Target, a bacterial carrier domain-containing protein: MVRMEQIKEQLVFFLQNEIFDSSIRIDPDTDLFETGFDSFSLVKLLVFIEKKYNLRIPEEKLTEDTLRDVNRISELIYAFQKD

Starting antibody Fv, with heavy (HC) and light (LC) chains each numbered sequentially: VH: EVQLVQSGAEVKKPGASVKVSCKASGYTFDIYAMYWVRQAPGQGLEWIGEIFLYNGKKNFNEKFKSRATLTVDTSTSTAYLELSSLRSEDTAVYYCARLNYLDYWGQGTLVTVSS VL: DIQMTQSPSSLSASVGDRVTITCKASQNIYKALAWFQQKPGKAPKGLIRSASYLESGVPSRFSGSGSGTDFTLTISSLQPEDFATYYCQQDWNNPVTFGQGTKVEIK

Folding the sequences together gives this model.
């Protein structure tokens, strides 16, 4: 099981390299929806999570509030990891 | 306002068990992990483990894994730590905490183990 | 287990002093380092997460720096309410481990 701080590092790396332009700095507190995170970005994120962590987050837990920043997304991933 | 309220102090004999409760209020007892940490008198902090409130998934410090039981009661928003086969070195203040995005700590529960 | 070693174990300082506390990890923990403050008889309080991110409501005189194995907590101008014990914590790998603490006392 990967601890949350490792997940944060992996998520920042993914978002910075696969979702956002290199001119936009992403840190754990960055509000993703205010920086241009859209429905296409969400699909890419969910594909990344499934491939990287072999898990699917329950749809009812995927809200704008729970996906707002890396802190919250890492908590979801950590919570739903299989051991 | 988020609060974590723990059960009162306990005095136990070696070999007994203790069960400490931690009632959460002011936020959803949901996806967040509840940490359990202890502090022996005059010493530093030691992580016991954590439990996820929504699905009961647990993660332990191997040092405690054979003696510690973590549970949740979602109907009362209460987490529990049970520590068995108590020894004198288990004398400590036991804390529940939510530490990730938001930092909330219970007030602590003193457990004294003496013969 | 990842061992966290704090320096110094204690220090004496006056109001207004710049205080620096260091924390050394036994292996690379990247930026998975938090700092906590604890006053006698109280639960710990989070100050810094991810090495350098100030927790909400924490005064700006507190700052954290470092990555890898060497980390620093700095108090730029010590205030009377800052006399406490400070702990670092790594959350990179199981088990979560804490430094032994640094007691900051009134000179």
């Amino acid at each position: 099981m990967v601890r949350m701080e490792q997940i944060k590092e992996q998520l920042v790396f993914f978002l910075q390299n696969e979702i956002f332009d290199s001119s936009i700095r992403i840190d754990p507190d960055t509000d993703l929806f205010e920086t241009g995170f859209d429905s296409f970005s969400l699909v890419k994120l969910l594909v990344f999570i499934e491939k990287k962590y072999n898990l699917r987050i329950p749809e009812e837990k995927l809200t704008e509030d729970t996906l707002r920043d890396v802190n919250r997304i890492s908590e979801l991933i950590y919570a739903f990891q299989k051991d | 306002e988020v609060q974590l309220v723990q059960s009162g102090a306990e005095v136990k004999k070696p070999g007994a068990s203790v069960k400490v409760s931690c009632k959460a209020s002011g936020y959803t007892f949901d996806i967040y992990a509840m940490y359990w940490v202890r502090q022996a008198p005059g010493q530093g902090l030691e992580w016991i483990g954590e439990i996820f409130l929504y699905n009961g998934k647990k993660n332990f410090n191997e040092k405690f894994k054979s003696r510690a039981t973590l549970t949740v009661d979602t109907s009362t928003s209460t987490a529990y730590l049970e520590l068995s086969s108590l020894r004198s070195e288990d004398t400590a203040v036991y804390y529940c905490a939510r530490l990730n995005y938001l930092d909330y700590w219970g007030q602590g529960t003193l457990v004294t183990v003496s013969s | 287990d990842i061992q966290m070693t704090q320096s110094p174990s204690s220090l004496s300082a006056s109001v207004g002093d710049r205080v620096t506390i260091t924390c050394k990890a036994s292996q690379n923990i990247y930026k998975a380092l938090a700092w906590f403050q604890q006053k006698p008889g109280k639960a710990p309080k989070g100050l810094i997460r991810s090495a350098s991110y100030l927790e909400s409501g924490v005064p700006s005189r507190f700052s954290g720096s470092g990555s890898g194995t060497d980390f620093t907590l700095t108090i730029s101008s010590l205030q009377p309410e800052d006399f406490a014990t400070y702990y670092c914590q790594q959350d990179w790998n199981n088990p979560v481990t804490f430094g032994q603490g640094t007691k900051v006392e009134i000179k």

All structures and binding outcomes here are computational estimates, and none has been measured.

## Variant 1: HC 101

HC tyrosine 101 changes to leucine. The tyrosine rests against target Asn71 and Arg72, hydrogen-bonds to Arg72 and makes a backbone hydrogen bond with Glu75. Against the incumbent, here the starting design, leucine likely ties on predicted binding. It touches all three residues without either bond, suggesting that packing is enough here. Tyrosine stays.

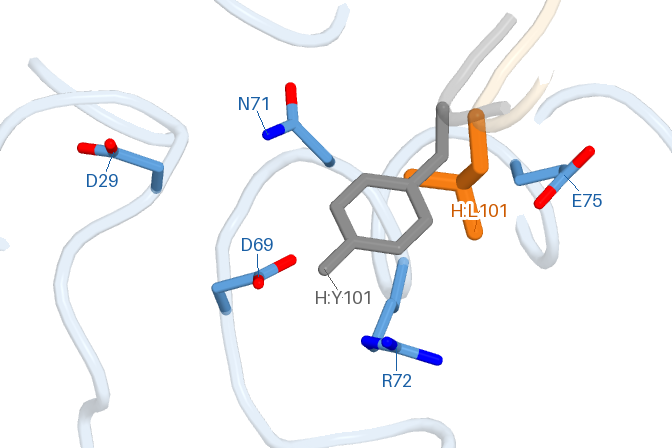
HC tyrosine 101 (gray) to leucine (orange), with target residues including Asn71, Arg72 and Glu75 in blue. Here and below, any dashes link polar atoms that lie close in one sampled model; only those that persist from model to model count as bonds in the text.

## Variant 2: HC 30, 31 and 55

HC aspartate 30 changes to arginine, HC isoleucine 31 to valine and HC asparagine 55 to isoleucine. The aspartate forms a salt bridge with target Lys61, the isoleucine touches target Lys61 and Leu76, and the asparagine hydrogen-bonds to the target backbone at Ala79.

This sequence is predicted to bind far more loosely and is dropped. No reliable pose emerges. Arginine could repel target Lys61, but its effect cannot be separated from the others.

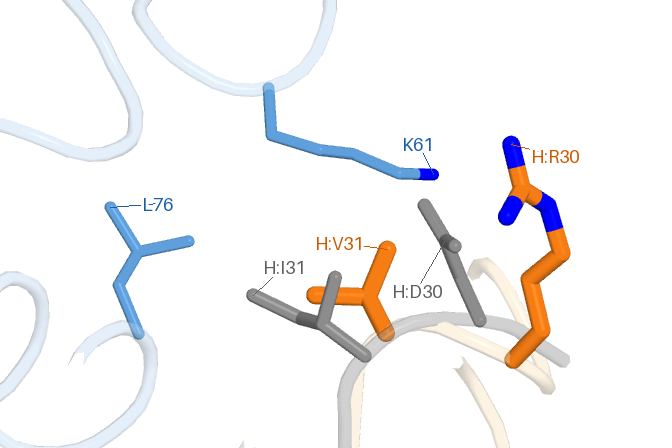
HC aspartate 30 to arginine and isoleucine 31 to valine, overlaid on the earlier pose beside target Lys61 and Leu76.

## Variant 3: HC 31 and 59, LC 50

HC isoleucine 31 changes to arginine, HC asparagine 59 to serine and LC serine 50 to valine. The isoleucine contacts target Lys61 and Leu76, the asparagine touches target Met1 and hydrogen-bonds to Tyr78, and the serine hydrogen-bonds to target Glu5.

Modelling places this variant far below the incumbent, which stays. Its placement on the target is uncertain. Positive charge near target Lys61 and lost hydrogen bonds are both possible causes.

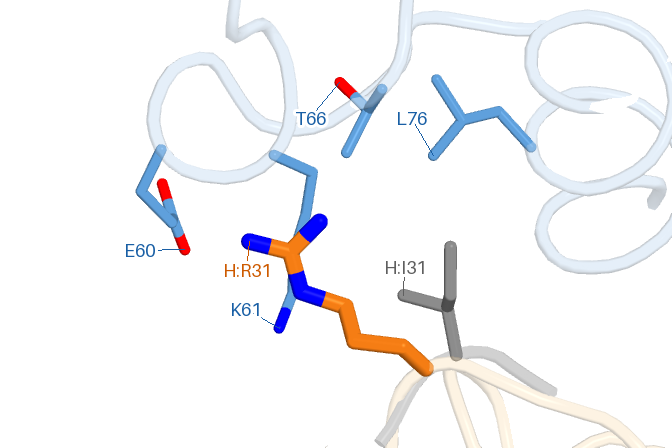
HC isoleucine 31 to arginine, overlaid on the earlier pose near target Glu60, Lys61, Thr66 and Leu76.

## Variant 4: HC 59

HC asparagine 59, which touches target Met1 and hydrogen-bonds to Tyr78, changes to phenylalanine. Against the incumbent, this likely loses on predicted binding and is discarded. The ring reaches both residues but cannot form the bond, and HC Tyr101 stops packing against target Arg72. A compact polar residue seems to fit better here.

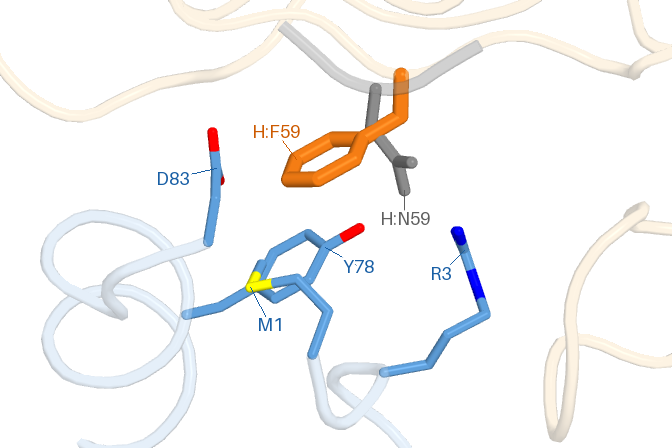
HC asparagine 59 to phenylalanine, with target Met1, Arg3, Tyr78 and Asp83.

## Variant 5: HC 54

HC tyrosine 54 changes to arginine. The tyrosine lies against target Ala79 and Phe80 and hydrogen-bonds to their backbone. The sequence is expected to bind about as tightly, so the incumbent stays.

Arginine keeps only the packing on target Phe80. HC Asn59 loses its bond to target Tyr78 and HC Tyr101 its packing against target Arg72, while HC Ile31 gains target Glu75 and Ala79, perhaps compensating. The same two losses occur in variant 4, so phenylalanine's bulk may also matter there.

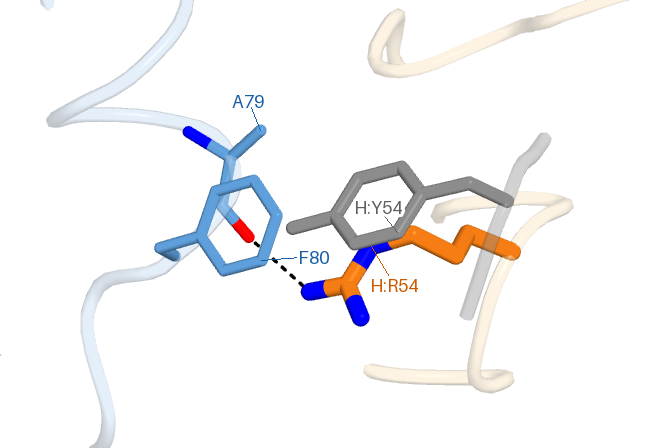
HC tyrosine 54 to arginine, beside target Ala79 and Phe80.

## Variant 6: HC 98

HC arginine 98, which has no persistent target contact, changes to histidine. The calculation places it about level with the incumbent. Histidine does not engage the target either, which probably explains the tie. Arginine stays.

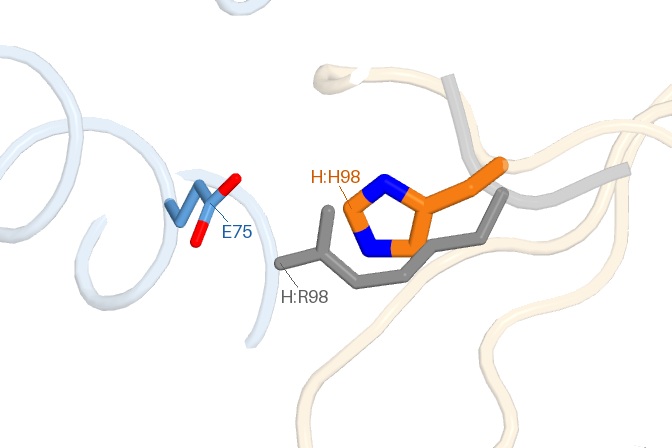
HC arginine 98 to histidine, near target Glu75.

## Variant 7: HC 98

The same unengaged HC arginine 98 changes to lysine. Against the incumbent, this is a likely tie in computed binding and is not kept. Lysine forms a salt bridge with target Glu75, but the cost of pulling both charges from water may cancel the attraction.

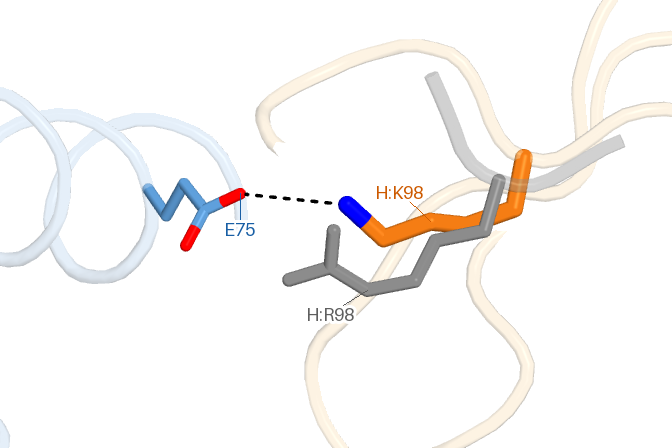
HC arginine 98 to lysine, near target Glu75.

## Variant 8: HC 100

HC asparagine 100, which sits against target Met4 and Glu75, changes to methionine. The sequence is predicted to bind with roughly unchanged tightness. Methionine touches the same pair, so its longer, nonpolar side chain apparently finds nothing extra to grip. Asparagine stays.

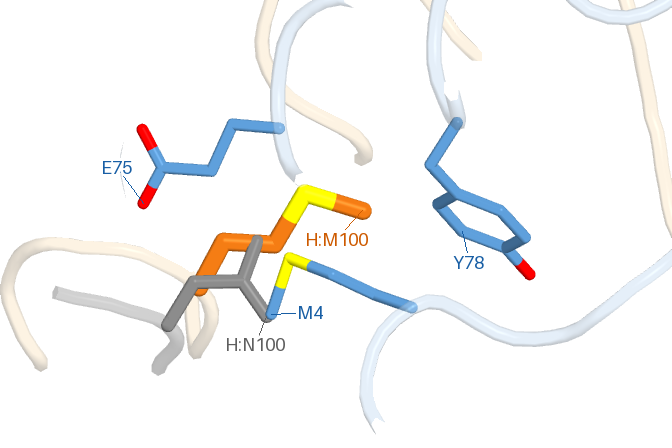
HC asparagine 100 to methionine, with target Met4, Glu75 and Tyr78.

## Variant 9: HC 100

HC asparagine 100 changes to glycine, removing the side chain that meets target Met4 and Glu75. Modelling puts this about level with the incumbent, which is retained. Both contacts vanish, so they probably contribute little.

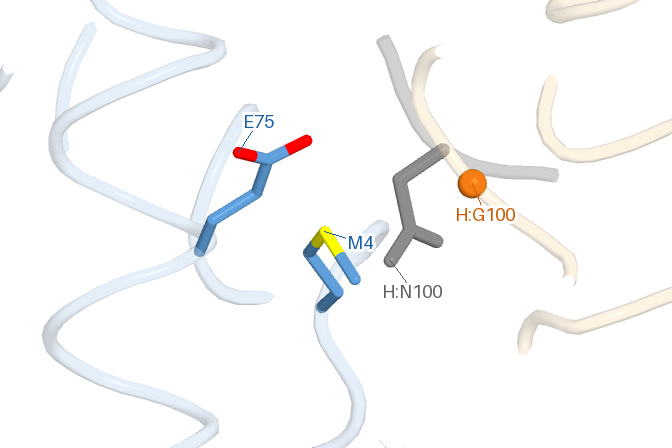
HC asparagine 100 to glycine, with target Met4 and Glu75.

## Variant 10: LC 53

LC tyrosine 53, which leans on a target loop at Asp27 and Pro28, changes to isoleucine. Against the incumbent, this likely wins on predicted binding and is carried forward. Isoleucine contacts target Pro28 and Asp29. Its compact, branched side chain may fit the nonpolar proline ring better than tyrosine does.

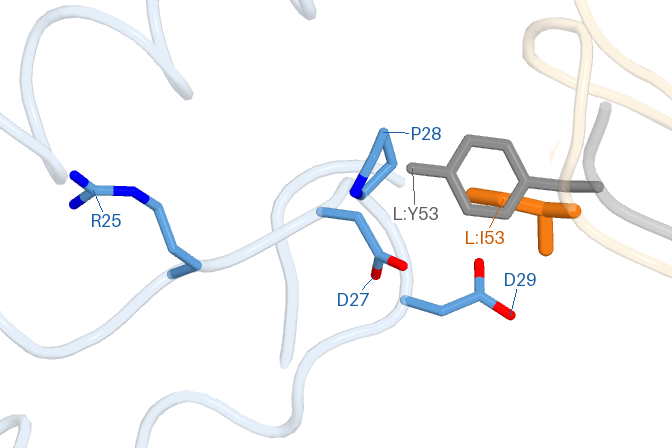
LC tyrosine 53 to isoleucine, with target Arg25, Asp27, Pro28 and Asp29.

## Variant 11: HC 29 and 99, LC 32

HC phenylalanine 29 changes to aspartate, HC leucine 99 to valine and LC alanine 32 to arginine. The phenylalanine touches target Thr66, the alanine touches target Glu5, and the leucine has no lasting contact.

Predicted binding is far looser, and the variant is rejected. Without a dependable pose, the cause is unclear. Arginine may be too large for the alanine's space, and aspartate may unsettle a loop that the hydrophobic ring supports.

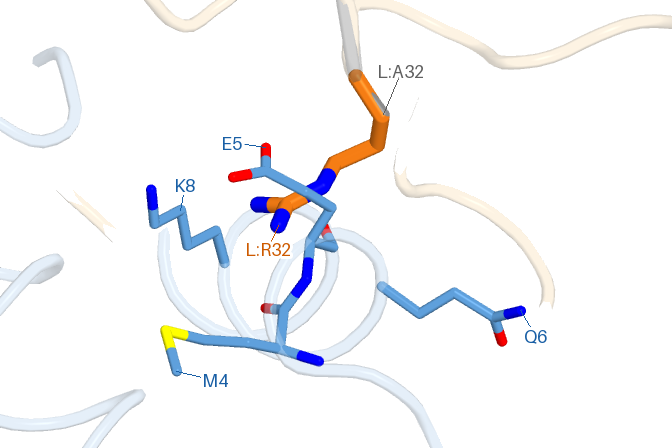
LC alanine 32 to arginine, overlaid on the earlier pose near target Met4, Glu5, Gln6 and Lys8.

## Variant 12: LC 91

LC aspartate 91 changes to tyrosine. The aspartate forms a salt bridge with target Arg3 and touches Glu5. The calculation puts this far below the incumbent, so aspartate stays. This single change leaves the complex without a trustworthy pose. Target Arg3 probably needs its acidic partner, although crowding by the ring could also contribute.

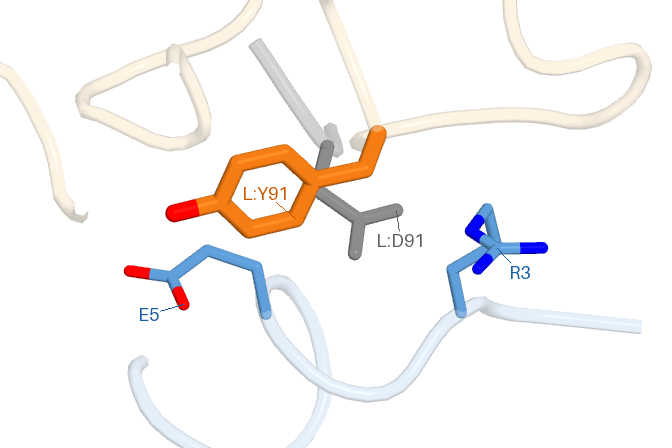
LC aspartate 91 to tyrosine, with target Arg3 and Glu5.

## Variant 13: HC 100 and 101, LC 93

HC asparagine 100 changes to aspartate, HC tyrosine 101 to leucine and LC asparagine 93 to serine. In this incumbent, HC Asn100 touches target Met4 and Glu75 and hydrogen-bonds to Lys8. HC Tyr101 contacts target Asn71 and Arg72, and LC Asn93 hydrogen-bonds to target Gln6.

Against the incumbent, the trio likely loses on modelled binding and is dropped. Aspartate keeps target Met4 but sits close to negatively charged Glu75. Leucine touches target Asn71 and Glu75, serine only grazes target Arg3 and Gln6, and LC Asn94 gains a hydrogen bond to that arginine. Since HC 100 tolerates methionine and glycine, charge repulsion is a plausible cause, as is the lost bond to target Gln6.

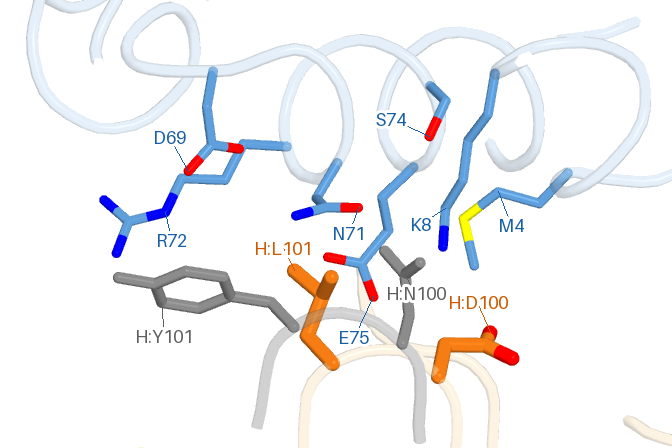
HC asparagine 100 to aspartate and tyrosine 101 to leucine, near target Met4, Lys8, Asn71, Arg72 and Glu75.

## Variant 14: HC 101

HC tyrosine 101, resting on target Asn71 and Arg72, changes to leucine alone. The sequence is expected to bind about as tightly, and the incumbent stays. Leucine keeps both contacts, while HC Lys57 loses a hydrogen bond to the target backbone at Ala79. Leucine alone therefore seems unlikely to explain variant 13.

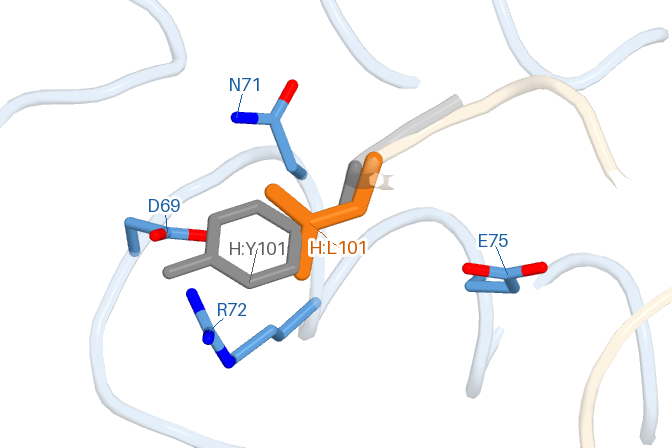
HC tyrosine 101 to leucine, with target Asp69, Asn71, Arg72 and Glu75.

## Variant 15: HC 52, LC 94

HC phenylalanine 52 changes to leucine and LC asparagine 94 to serine. The phenylalanine lies against target Tyr78 and Ala79, while the asparagine just brushes target Arg3. Modelling places the pair above the incumbent, and both are kept.

Leucine contacts target Tyr78, and serine remains marginal at target Arg3. HC Arg98 gains a salt bridge with target Glu75, while HC Asn100 leaves that glutamate and gains a backbone hydrogen bond with target Lys8. HC Lys57 loses its bonds to the target backbone at Tyr78 and Ala79. The smaller residues may let the interface settle differently, but neither can be credited alone.

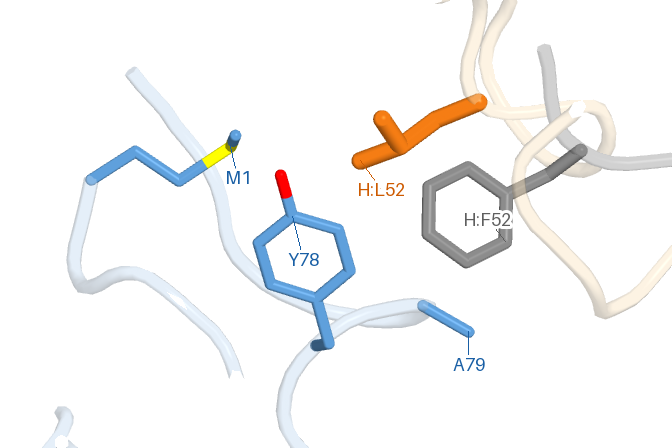
HC phenylalanine 52 to leucine, with target Met1, Tyr78 and Ala79.

## Variant 16: HC 35, LC 92 and 96

HC tyrosine 35 changes to aspartate, LC tryptophan 92 to tyrosine and LC valine 96 to aspartate. HC Tyr35 and LC Val96 skim target Arg3. The tryptophan covers target Glu5, Gln6 and Glu9, with a backbone hydrogen bond to Gln6.

Against the incumbent, this likely loses heavily on predicted binding and is discarded. No convincing pose forms. Two more acids may overload the already acidic surroundings of target Arg3, and the smaller ring may cover less of the helix.

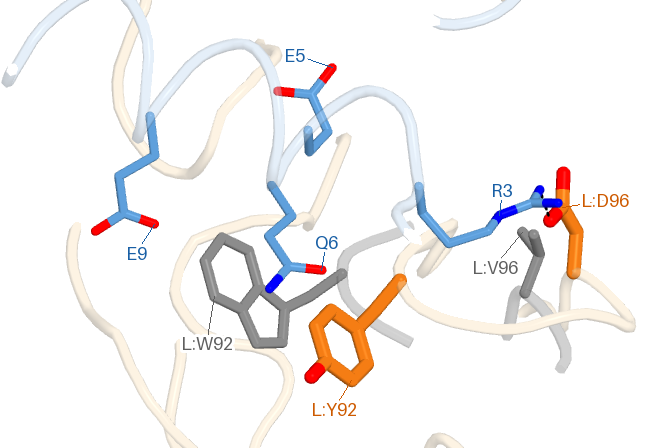
LC tryptophan 92 to tyrosine and valine 96 to aspartate, with target Arg3, Glu5, Gln6 and Glu9.

## Variant 17: HC 53

HC leucine 53, which has no consistent target contact, changes to valine. Computed binding is about as tight as before, so leucine stays. Valine also remains off the target. HC Ile31 gains target Ala79 and Phe80, and HC Tyr101 gains a backbone hydrogen bond with target Glu75. These may offset losing the HC Arg98 salt bridge and the bond between HC Asn100 and target Lys8.

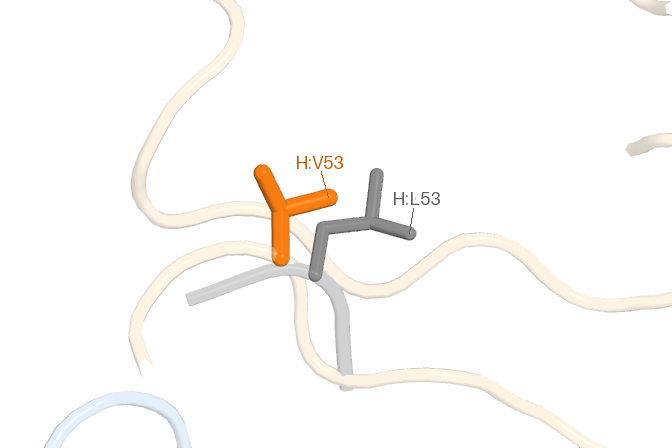
HC leucine 53 to valine, with no target residue close enough to draw.

## Variant 18: HC 33, 34 and 103

HC alanine 33 changes to isoleucine, HC methionine 34 to isoleucine and HC aspartate 103 to asparagine. The alanine grazes target Tyr78, and the others make no sustained contact. The calculation places this variant above the incumbent, and all three changes are kept.

HC Ile33 now presses against target Tyr78, and LC Asp91 gains contact with target Glu5. Filling space beside the ring is a plausible benefit, although the other two changes, still off the target, could act indirectly.

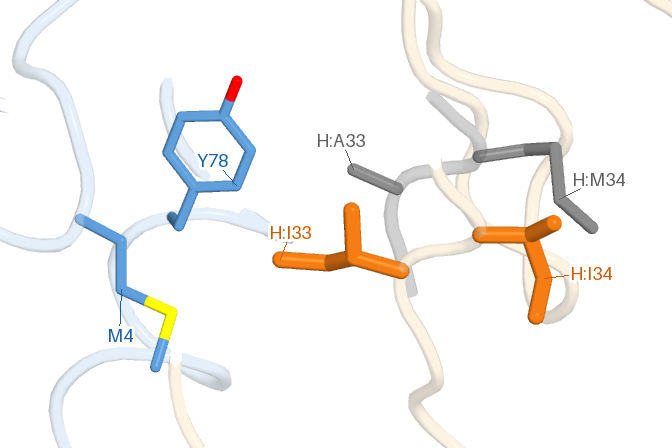
HC alanine 33 and methionine 34 each to isoleucine, with target Met4 and Tyr78.

## Final design

Variant 18 is the overall best, with a confidently modelled interface and far better predicted binding than the start. It carries HC Ile33, Ile34, Leu52 and Asn103, plus LC Ile53 and Ser94.

Final sequence: VH: EVQLVQSGAEVKKPGASVKVSCKASGYTFDIYIIYWVRQAPGQGLEWIGEILLYNGKKNFNEKFKSRATLTVDTSTSTAYLELSSLRSEDTAVYYCARLNYLNYWGQGTLVTVSS VL: DIQMTQSPSSLSASVGDRVTITCKASQNIYKALAWFQQKPGKAPKGLIRSASILESGVPSRFSGSGSGTDFTLTISSLQPEDFATYYCQQDWNSPVTFGQGTKVEIK

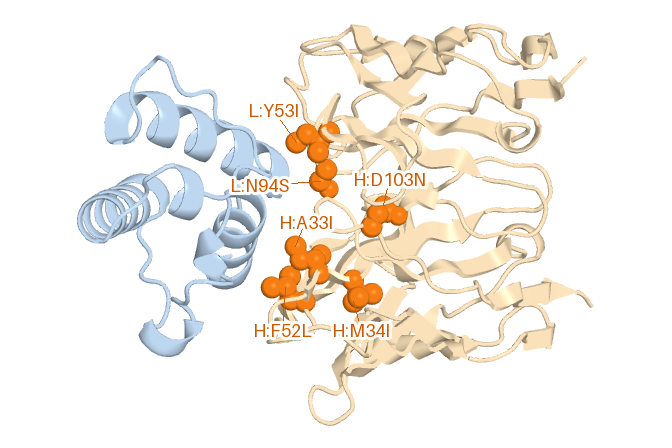
The final complex, with the target pale blue, the binder pale orange and changed side chains as orange spheres.

## What the target wants

The predictions favor acidic partners for target Arg3, supplied by LC Asp91 and HC Glu50, although only the former is tested. They also favor branched hydrophobic residues at LC 53, against target Pro28, and at HC 33 and 52, against target Tyr78. Evidence for those HC positions comes only from combined changes. A compact hydrogen-bonding residue appears to suit HC 59.

The best model also keeps LC Trp92 across target Glu5, Gln6 and Glu9, and LC Asn93 bonded to target Gln6. Salt bridges join HC Asp30, HC Lys57, HC Arg98 and LC Arg49 to target Lys61, Asp83, Glu75 and Asp29, respectively. HC 53, 54, 98, 100 and 101 tolerate the single changes tried, without gain.

The predictions argue against tyrosine at LC 91 and phenylalanine at HC 59. More tentatively, they disfavor positive charge near target Lys61, negative charge near target Glu75, bulk at LC 32 and extra acids crowded around target Arg3.